# Side-chain changes in a minibinder against a gp53-like domain

The target is a gp53-like domain-containing protein from Enterobacteriaceae.

Target sequence: MSNSGWAKFPLTGGATLIVQWGRWEGGVTSTTYNCDITFPVAFPAACFGVYSSAGVRASNYDYVPSYRTLRQAVSVGYPTKTGANAQFFLDDTLPGNSRMFTWFAIGF

Starting binder: SLTLQELIKLADDAYNRGDRTALIAIAARIVIALEEIMESGEKERVKLPDGSELYIDGDDITIKKN

The predicted pose of the binder on its target:
């Protein structure tokens, strides 16, 4: 899957289902770290769900899978038409490492 | 397993009956099916419920109206 994208599926009755996806990547400088999801396109009506999974970039992080004790989570706030606030929770910031999460969003 | 075309038809049905819970679940499966097509590198054509056609070619997704 590319870094981000979207698809629209026109349905009968004039509604269009929109799905969007992406990957946030970055350095994380605290064990509680705020970051944002920006959708590739705005939902015309509403986003009714954003779903995420936290990880690390394998190419930039030699500890995984050798260090299966790493704990991390991402929470995502209530989405708007254009995005959502997200927050990492980590047991360690590990200098210079890239953290990431993948996400997808569903709406109209 | 259901094809992308079948999943989109189910999503249309769920939308038309007002079943948001089903629609969300089906949409999640749509993303998975779409990812599999895009990762395969194969070109795909999918008929949409409104009569238009979805073309998938790698990361490129376009819709053509009839």

The structures and binding effects described here may be plausible, but all are computed predictions rather than measurements.

## 1. Ile8Val, Leu34Met, Asp50Asn

This mutant is superior to the starting binder by the score and becomes the reference. In the binder's second helix, Met34 keeps leucine's contacts with target Phe9 and Trp21 and also reaches Ala7. Binder Val8 still meets target Phe9, and binder Asn50 still meets target Pro10. Elsewhere, binder Leu4 and Glu35 pick up target Phe9 and Trp21, respectively. Flexible methionine may suit this aromatic patch, but its effect cannot be separated from the other changes.

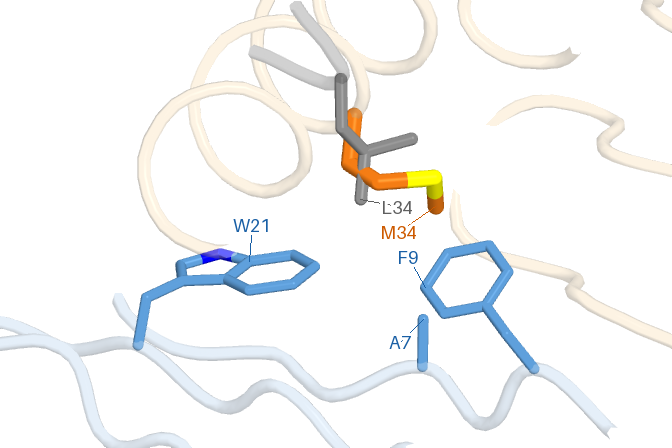
Leu34Met, with the old side chain in gray, the new one in orange, and target Ala7, Phe9 and Trp21 in blue. Only one of the repeated predictions is pictured each time, with dashes for its possible hydrogen bonds; a bond that most other predictions lack is treated as absent in the text.

## 2. Ile32Phe

Ile32Phe scores about level with the reference and is not kept. Neither side chain at this second-helix position touches the target steadily, so the ring probably has nothing to engage.

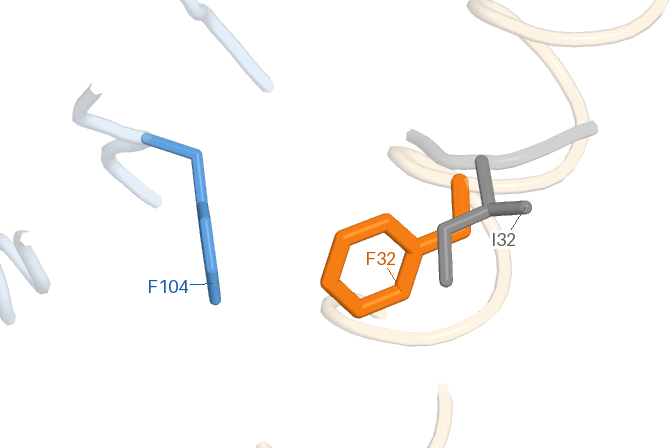
Ile32Phe, shown with target Phe104.

## 3. Tyr15Asn

By the score, Tyr15Asn is superior, and it is carried forward. In the first helix, tyrosine lies against target Leu11, Ala15 and Phe108, whereas the smaller, polar asparagine meets only Leu11 in this model. The contacts do not explain the gain.

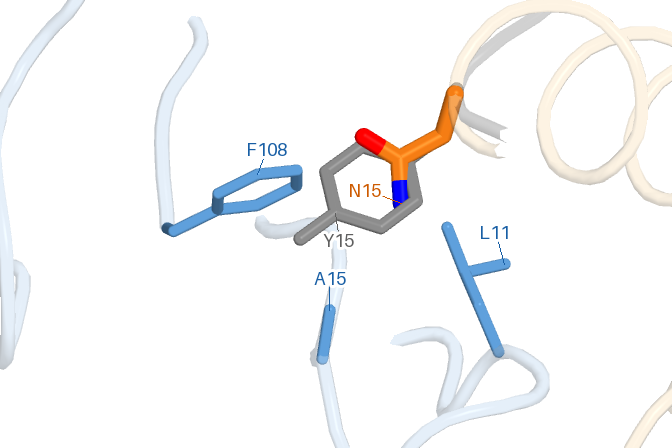
Tyr15Asn, shown with target Leu11, Ala15 and Phe108.

## 4. Leu23Phe, Ala28Ile, Leu48Phe

This combination is far inferior by the score and is dropped. In the reference, second-helix Leu23 touches target Leu17 and Phe108, and binder Ala28 touches target Phe104. Leu48, in the binder's first strand, rests on target Pro10. The mutant cannot be placed reliably on the target. Every change adds bulk at an existing contact, so crowding is plausible, though no single change can be blamed.

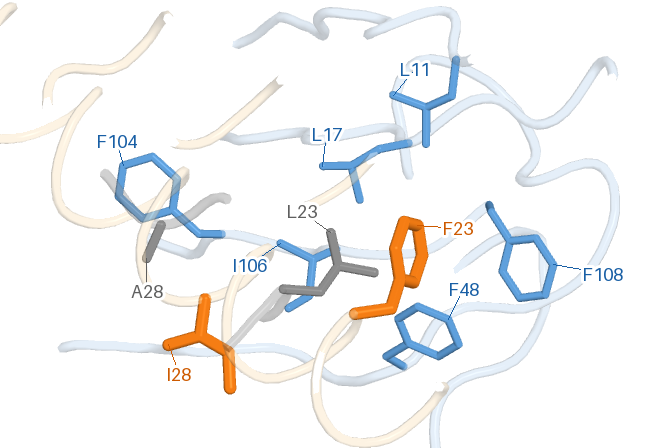
Leu23Phe and Ala28Ile, shown with target Leu17, Phe48, Phe104 and Phe108.

## 5. Ala27Leu, Glu35Asp

Together, Ala27Leu and Glu35Asp are far inferior by the score, and the reference stands. Both lie in the second helix, where Ala27 fits against target Leu17 and Ile106 and Glu35 reaches target Trp21. Leucine may overfill the first site, or the shorter aspartate may fall short at the second, but the predicted complex is too uncertain to tell.

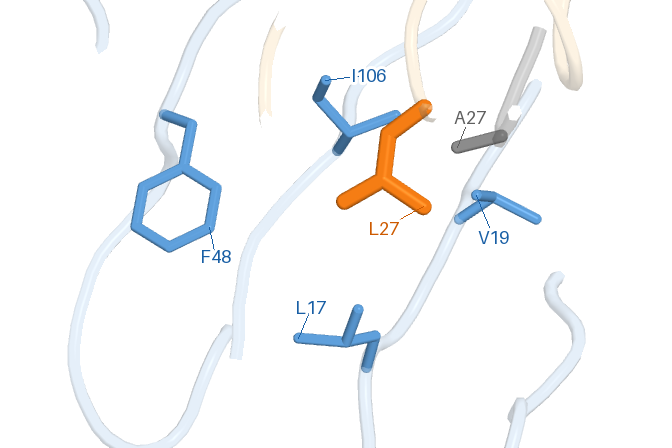
Ala27Leu, shown with target Leu17, Val19, Phe48 and Ile106.

## 6. Ile30Trp, Met34Ile

The score rates this pair far inferior, so neither change is kept. The reference's second helix covers target Phe9 with Ile30, and target Ala7, Phe9 and Trp21 with Met34. No dependable arrangement emerges for the mutant. Tryptophan could be too large, or β-branched isoleucine could lack the necessary reach.

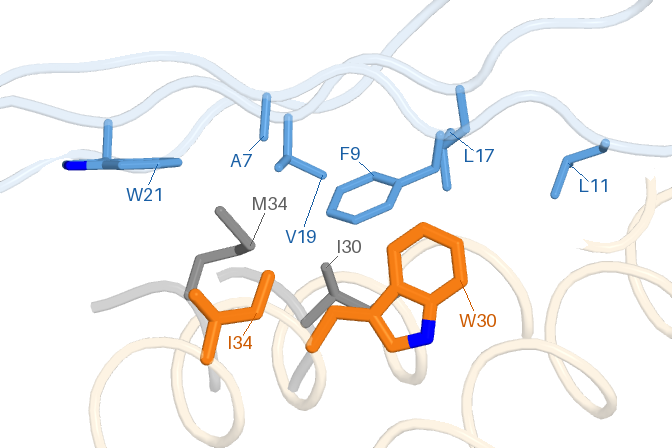
Ile30Trp and Met34Ile, shown with target Ala7, Phe9, Val19 and Trp21.

## 7. Val31Tyr, Glu35Arg

Val31Tyr with Glu35Arg is superior by the score and becomes the reference. In the second helix, Tyr31 keeps valine's contacts with target Trp21 and Phe104 but gives up Val19. Binder Arg35 lies against target Trp21, as glutamate does. Aromatic packing and a cation beside an indole ring are both plausible benefits.

The wider interface shifts too. Binder Pro49, Ile61 and Ile63 gain target Leu11, Ala7 and Lys8, respectively, while binder Leu4, Leu23 and Ile24 lose target Phe9, Leu17 and Tyr51.

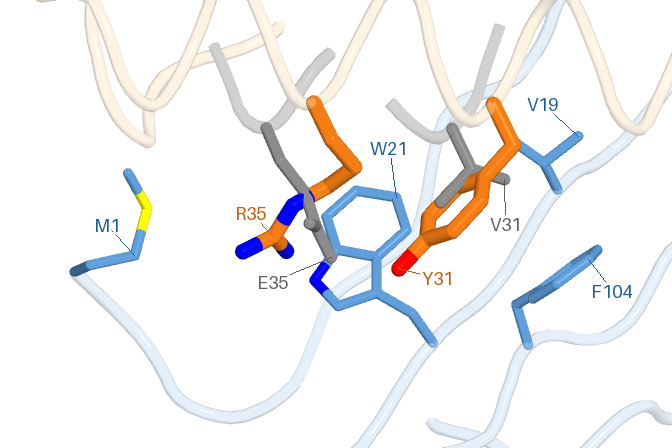
Val31Tyr and Glu35Arg, shown with target Met1, Val19, Trp21 and Phe104.

## 8. Leu54Ile

Leu54Ile is comparable by the score and is not adopted. Either isomer in the binder's second strand touches target Phe9, suggesting that branching matters little here. Binder Pro49 loses target Leu11 at no evident cost.

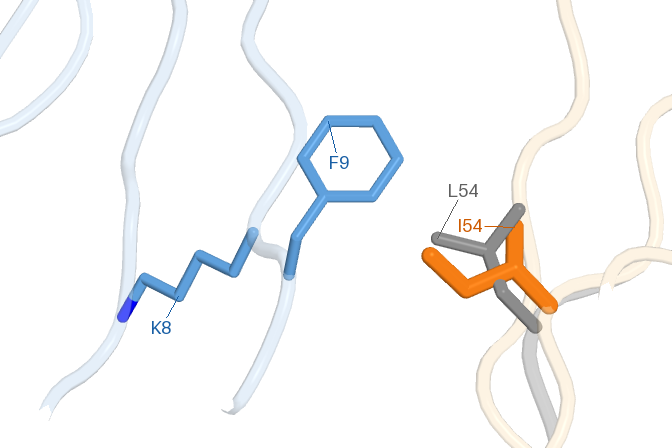
Leu54Ile, shown with target Lys8 and Phe9.

## 9. Ile24Lys

With Ile24Lys the score hardly moves, and the reference stays. This second-helix lysine preserves isoleucine's contact with target Phe48 and adds a hydrogen bond to its backbone. Binder Leu23 and Asp59 gain target Phe48 and Ser2, respectively, while binder Pro49 loses target Leu11. The cost of partly burying a charge may offset the new bond.

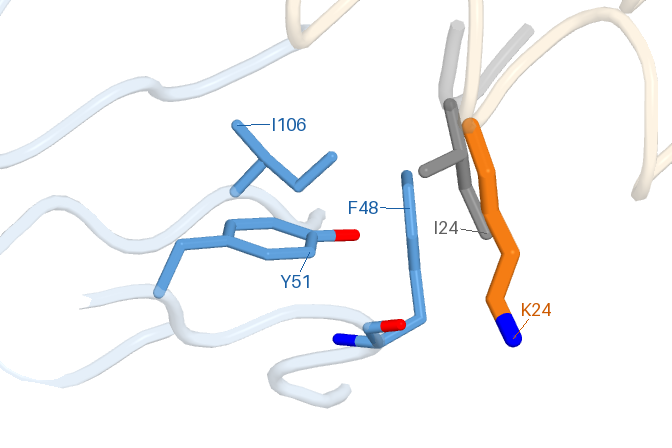
Ile24Lys, shown with target Phe48, Tyr51 and Ile106.

## 10. Asp12Arg, Arg35Val, Glu39Phe

This mutant is far inferior by the score and is discarded. First-helix Asp12 touches target Leu11 and Thr12, hydrogen bonding to the threonine's backbone and side chain. Arginine still touches Thr12 but loses those bonds and the Leu11 contact. In the second helix, Val35 meets target Met1 instead of Trp21, and Phe39 simply replaces glutamate against Met1. Binder Ile61 also loses target Ala7. The missing hydrogen bonds and Trp21 contact are likely causes, though neither is isolated.

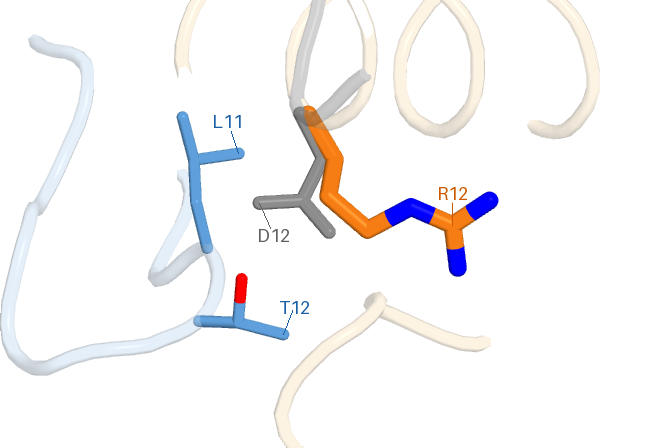
Asp12Arg, shown with target Leu11 and Thr12.

## 11. Glu39Ile

Glu39Ile roughly ties with the reference and is not kept. Both side chains touch Met1 in the target's N-terminal loop, which seems indifferent to whether this partner is charged or hydrophobic.

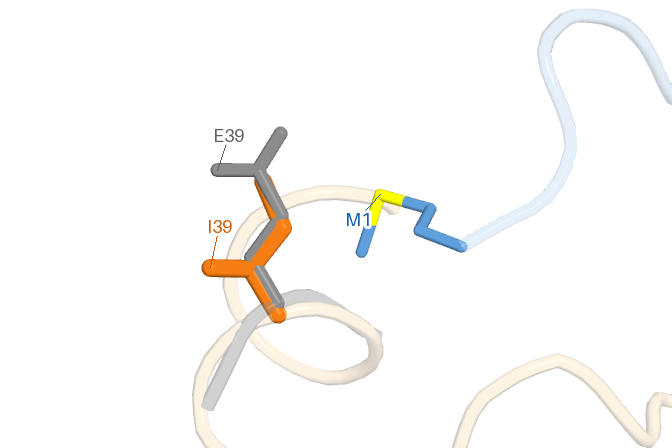
Glu39Ile, shown with target Met1.

## 12. Asp12Val, Met34Asn

By the score, this pair is far inferior, leaving the reference in place. The mutant's position on the target is unresolved. Valine's side chain cannot reproduce aspartate's hydrogen bonds to target Thr12. Asparagine puts a short, polar group where the reference's methionine covers target Ala7, Phe9, Val19 and Trp21. Either mismatch could account for the drop.

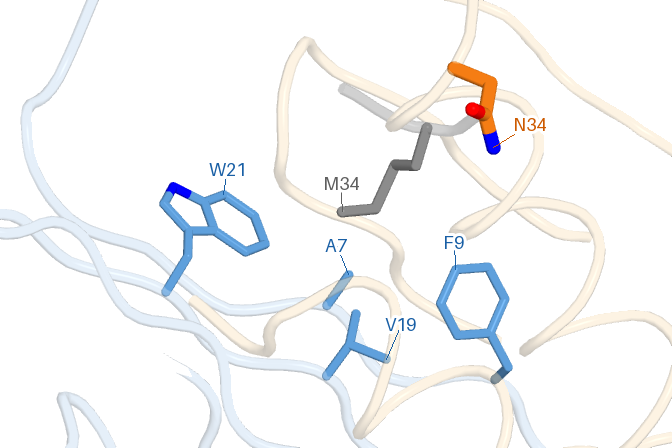
Met34Asn overlaid on the reference's pose, with target Ala7, Phe9, Val19 and Trp21.

## 13. Tyr31Ala

Tyr31Ala is inferior by the score, so tyrosine stays. Alanine keeps target Phe104 and picks up Val19, but loses Trp21. Binder Ala28, Pro49 and Asn50 also lose target Phe104, Leu11 and Pro10, respectively, while binder Leu4, Leu23 and Ile24 regain the contacts lost in mutant 7. This isolated change suggests that tyrosine contributes in its own right, probably by spanning target Trp21 and Phe104.

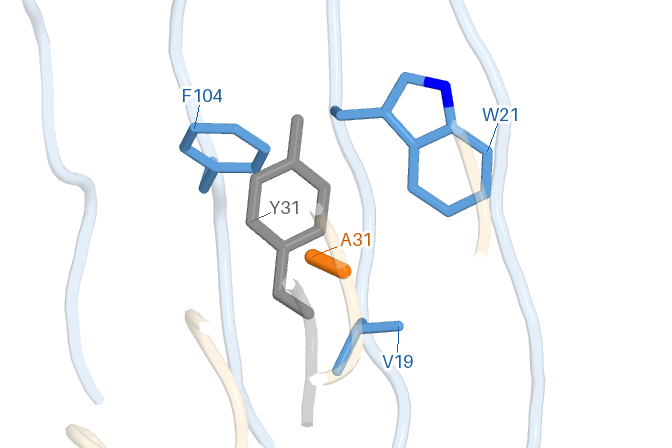
Tyr31Ala, shown with target Val19, Trp21 and Phe104.

## 14. Asp12Trp, Asn15Phe, Tyr31Phe

These changes give a mutant far inferior by the score, and none is retained. There is no trustworthy model of its contacts. Tryptophan removes the carboxylate that bonds to target Thr12, binder Phe15 adds bulk where asparagine now touches target Leu11 and Phe108, and binder Phe31 lacks tyrosine's hydroxyl near target Trp21 and Phe104. Losing Asp12 is a recurring suspect, but again it is not tested alone.

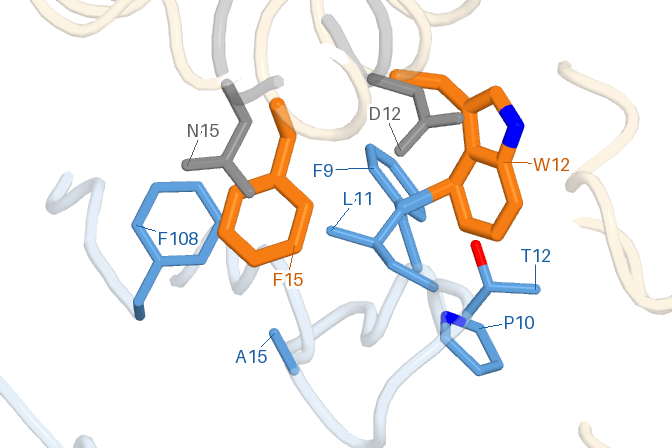
Asp12Trp and Asn15Phe, shown with target Leu11, Thr12, Ala15 and Phe108.

## 15. Thr21Asp, Met34Tyr, Asn50Asp

This mutant scores on a par with the reference and is not adopted. Second-helix position 21 makes no lasting target contact either way, and loop position 50 stays on target Pro10. Binder Tyr34 keeps target Ala7, Phe9 and Trp21 but not Val19, so a ring appears to fit. Binder Leu4 gains target Phe9, and binder Ile63 loses target Lys8.

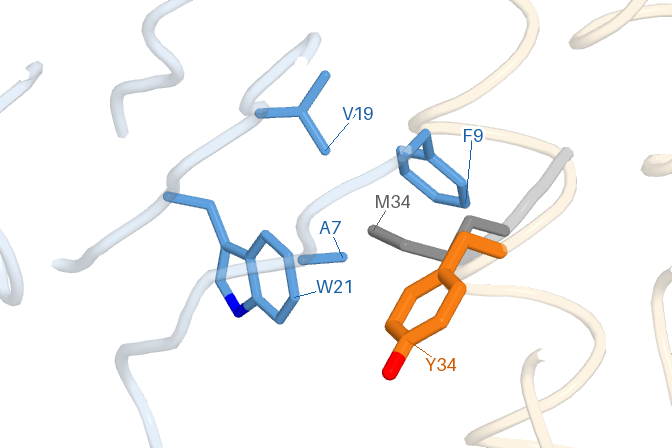
Met34Tyr, shown with target Ala7, Phe9, Val19 and Trp21.

## 16. Glu39Trp

Glu39Trp leaves the score essentially unchanged, and glutamate stays. Tryptophan only grazes target Met1, which glutamate rests against, and binder Pro49 loses target Leu11. Position 39 again seems to contribute little.

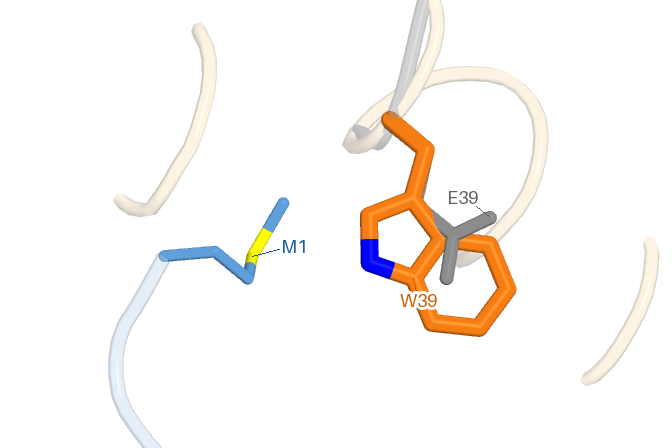
Glu39Trp, shown with target Met1.

## 17. Met34Phe

Met34Phe is about equal by the score and is not kept. Like tyrosine, phenylalanine retains target Ala7, Phe9 and Trp21 while giving up Val19. Binder Leu4 gains target Phe9, and binder Ile61 and Ile63 lose target Ala7 and Lys8. The ring apparently serves this patch about as well as methionine.

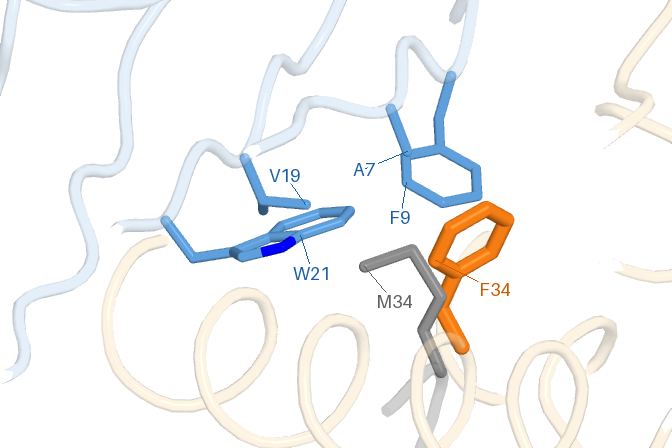
Met34Phe, shown with target Ala7, Phe9, Val19 and Trp21.

## What the predictions favor

The best design is mutant 7, carrying Ile8Val, Tyr15Asn, Val31Tyr, Leu34Met, Glu35Arg and Asp50Asn. It is far superior to the start by the score, and its interface is predicted with confidence.

Final binder: SLTLQELVKLADDANNRGDRTALIAIAARIYIAMREIMESGEKERVKLPNGSELYIDGDDITIKKN

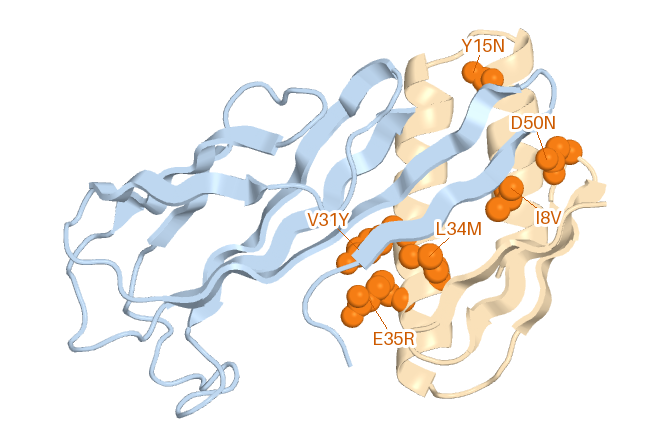
The final complex, with the target in pale blue, the binder in pale orange, and side chains that differ from the start as orange spheres.

The predictions favor a binder whose second helix covers the target's hydrophobic strands. Tyrosine suits position 31, against target Trp21 and Phe104, accompanied by arginine at 35. Position 34 takes methionine, phenylalanine or tyrosine over target Ala7, Phe9 and Trp21. In the first helix, the favored design has Asp12 and Asn16 hydrogen bonding to target Thr12, and asparagine rather than tyrosine at 15. Binder positions 24, 32, 39 and 54 accept the substitutions tried singly, without predicted gain.

The predictions argue against trimming position 31 to alanine. Less certainly, because these changes come only in combinations, they also argue against replacing binder Asp12, adding bulk at 23, 27, 28, 30 or 48, shortening 35, or putting isoleucine or asparagine at 34.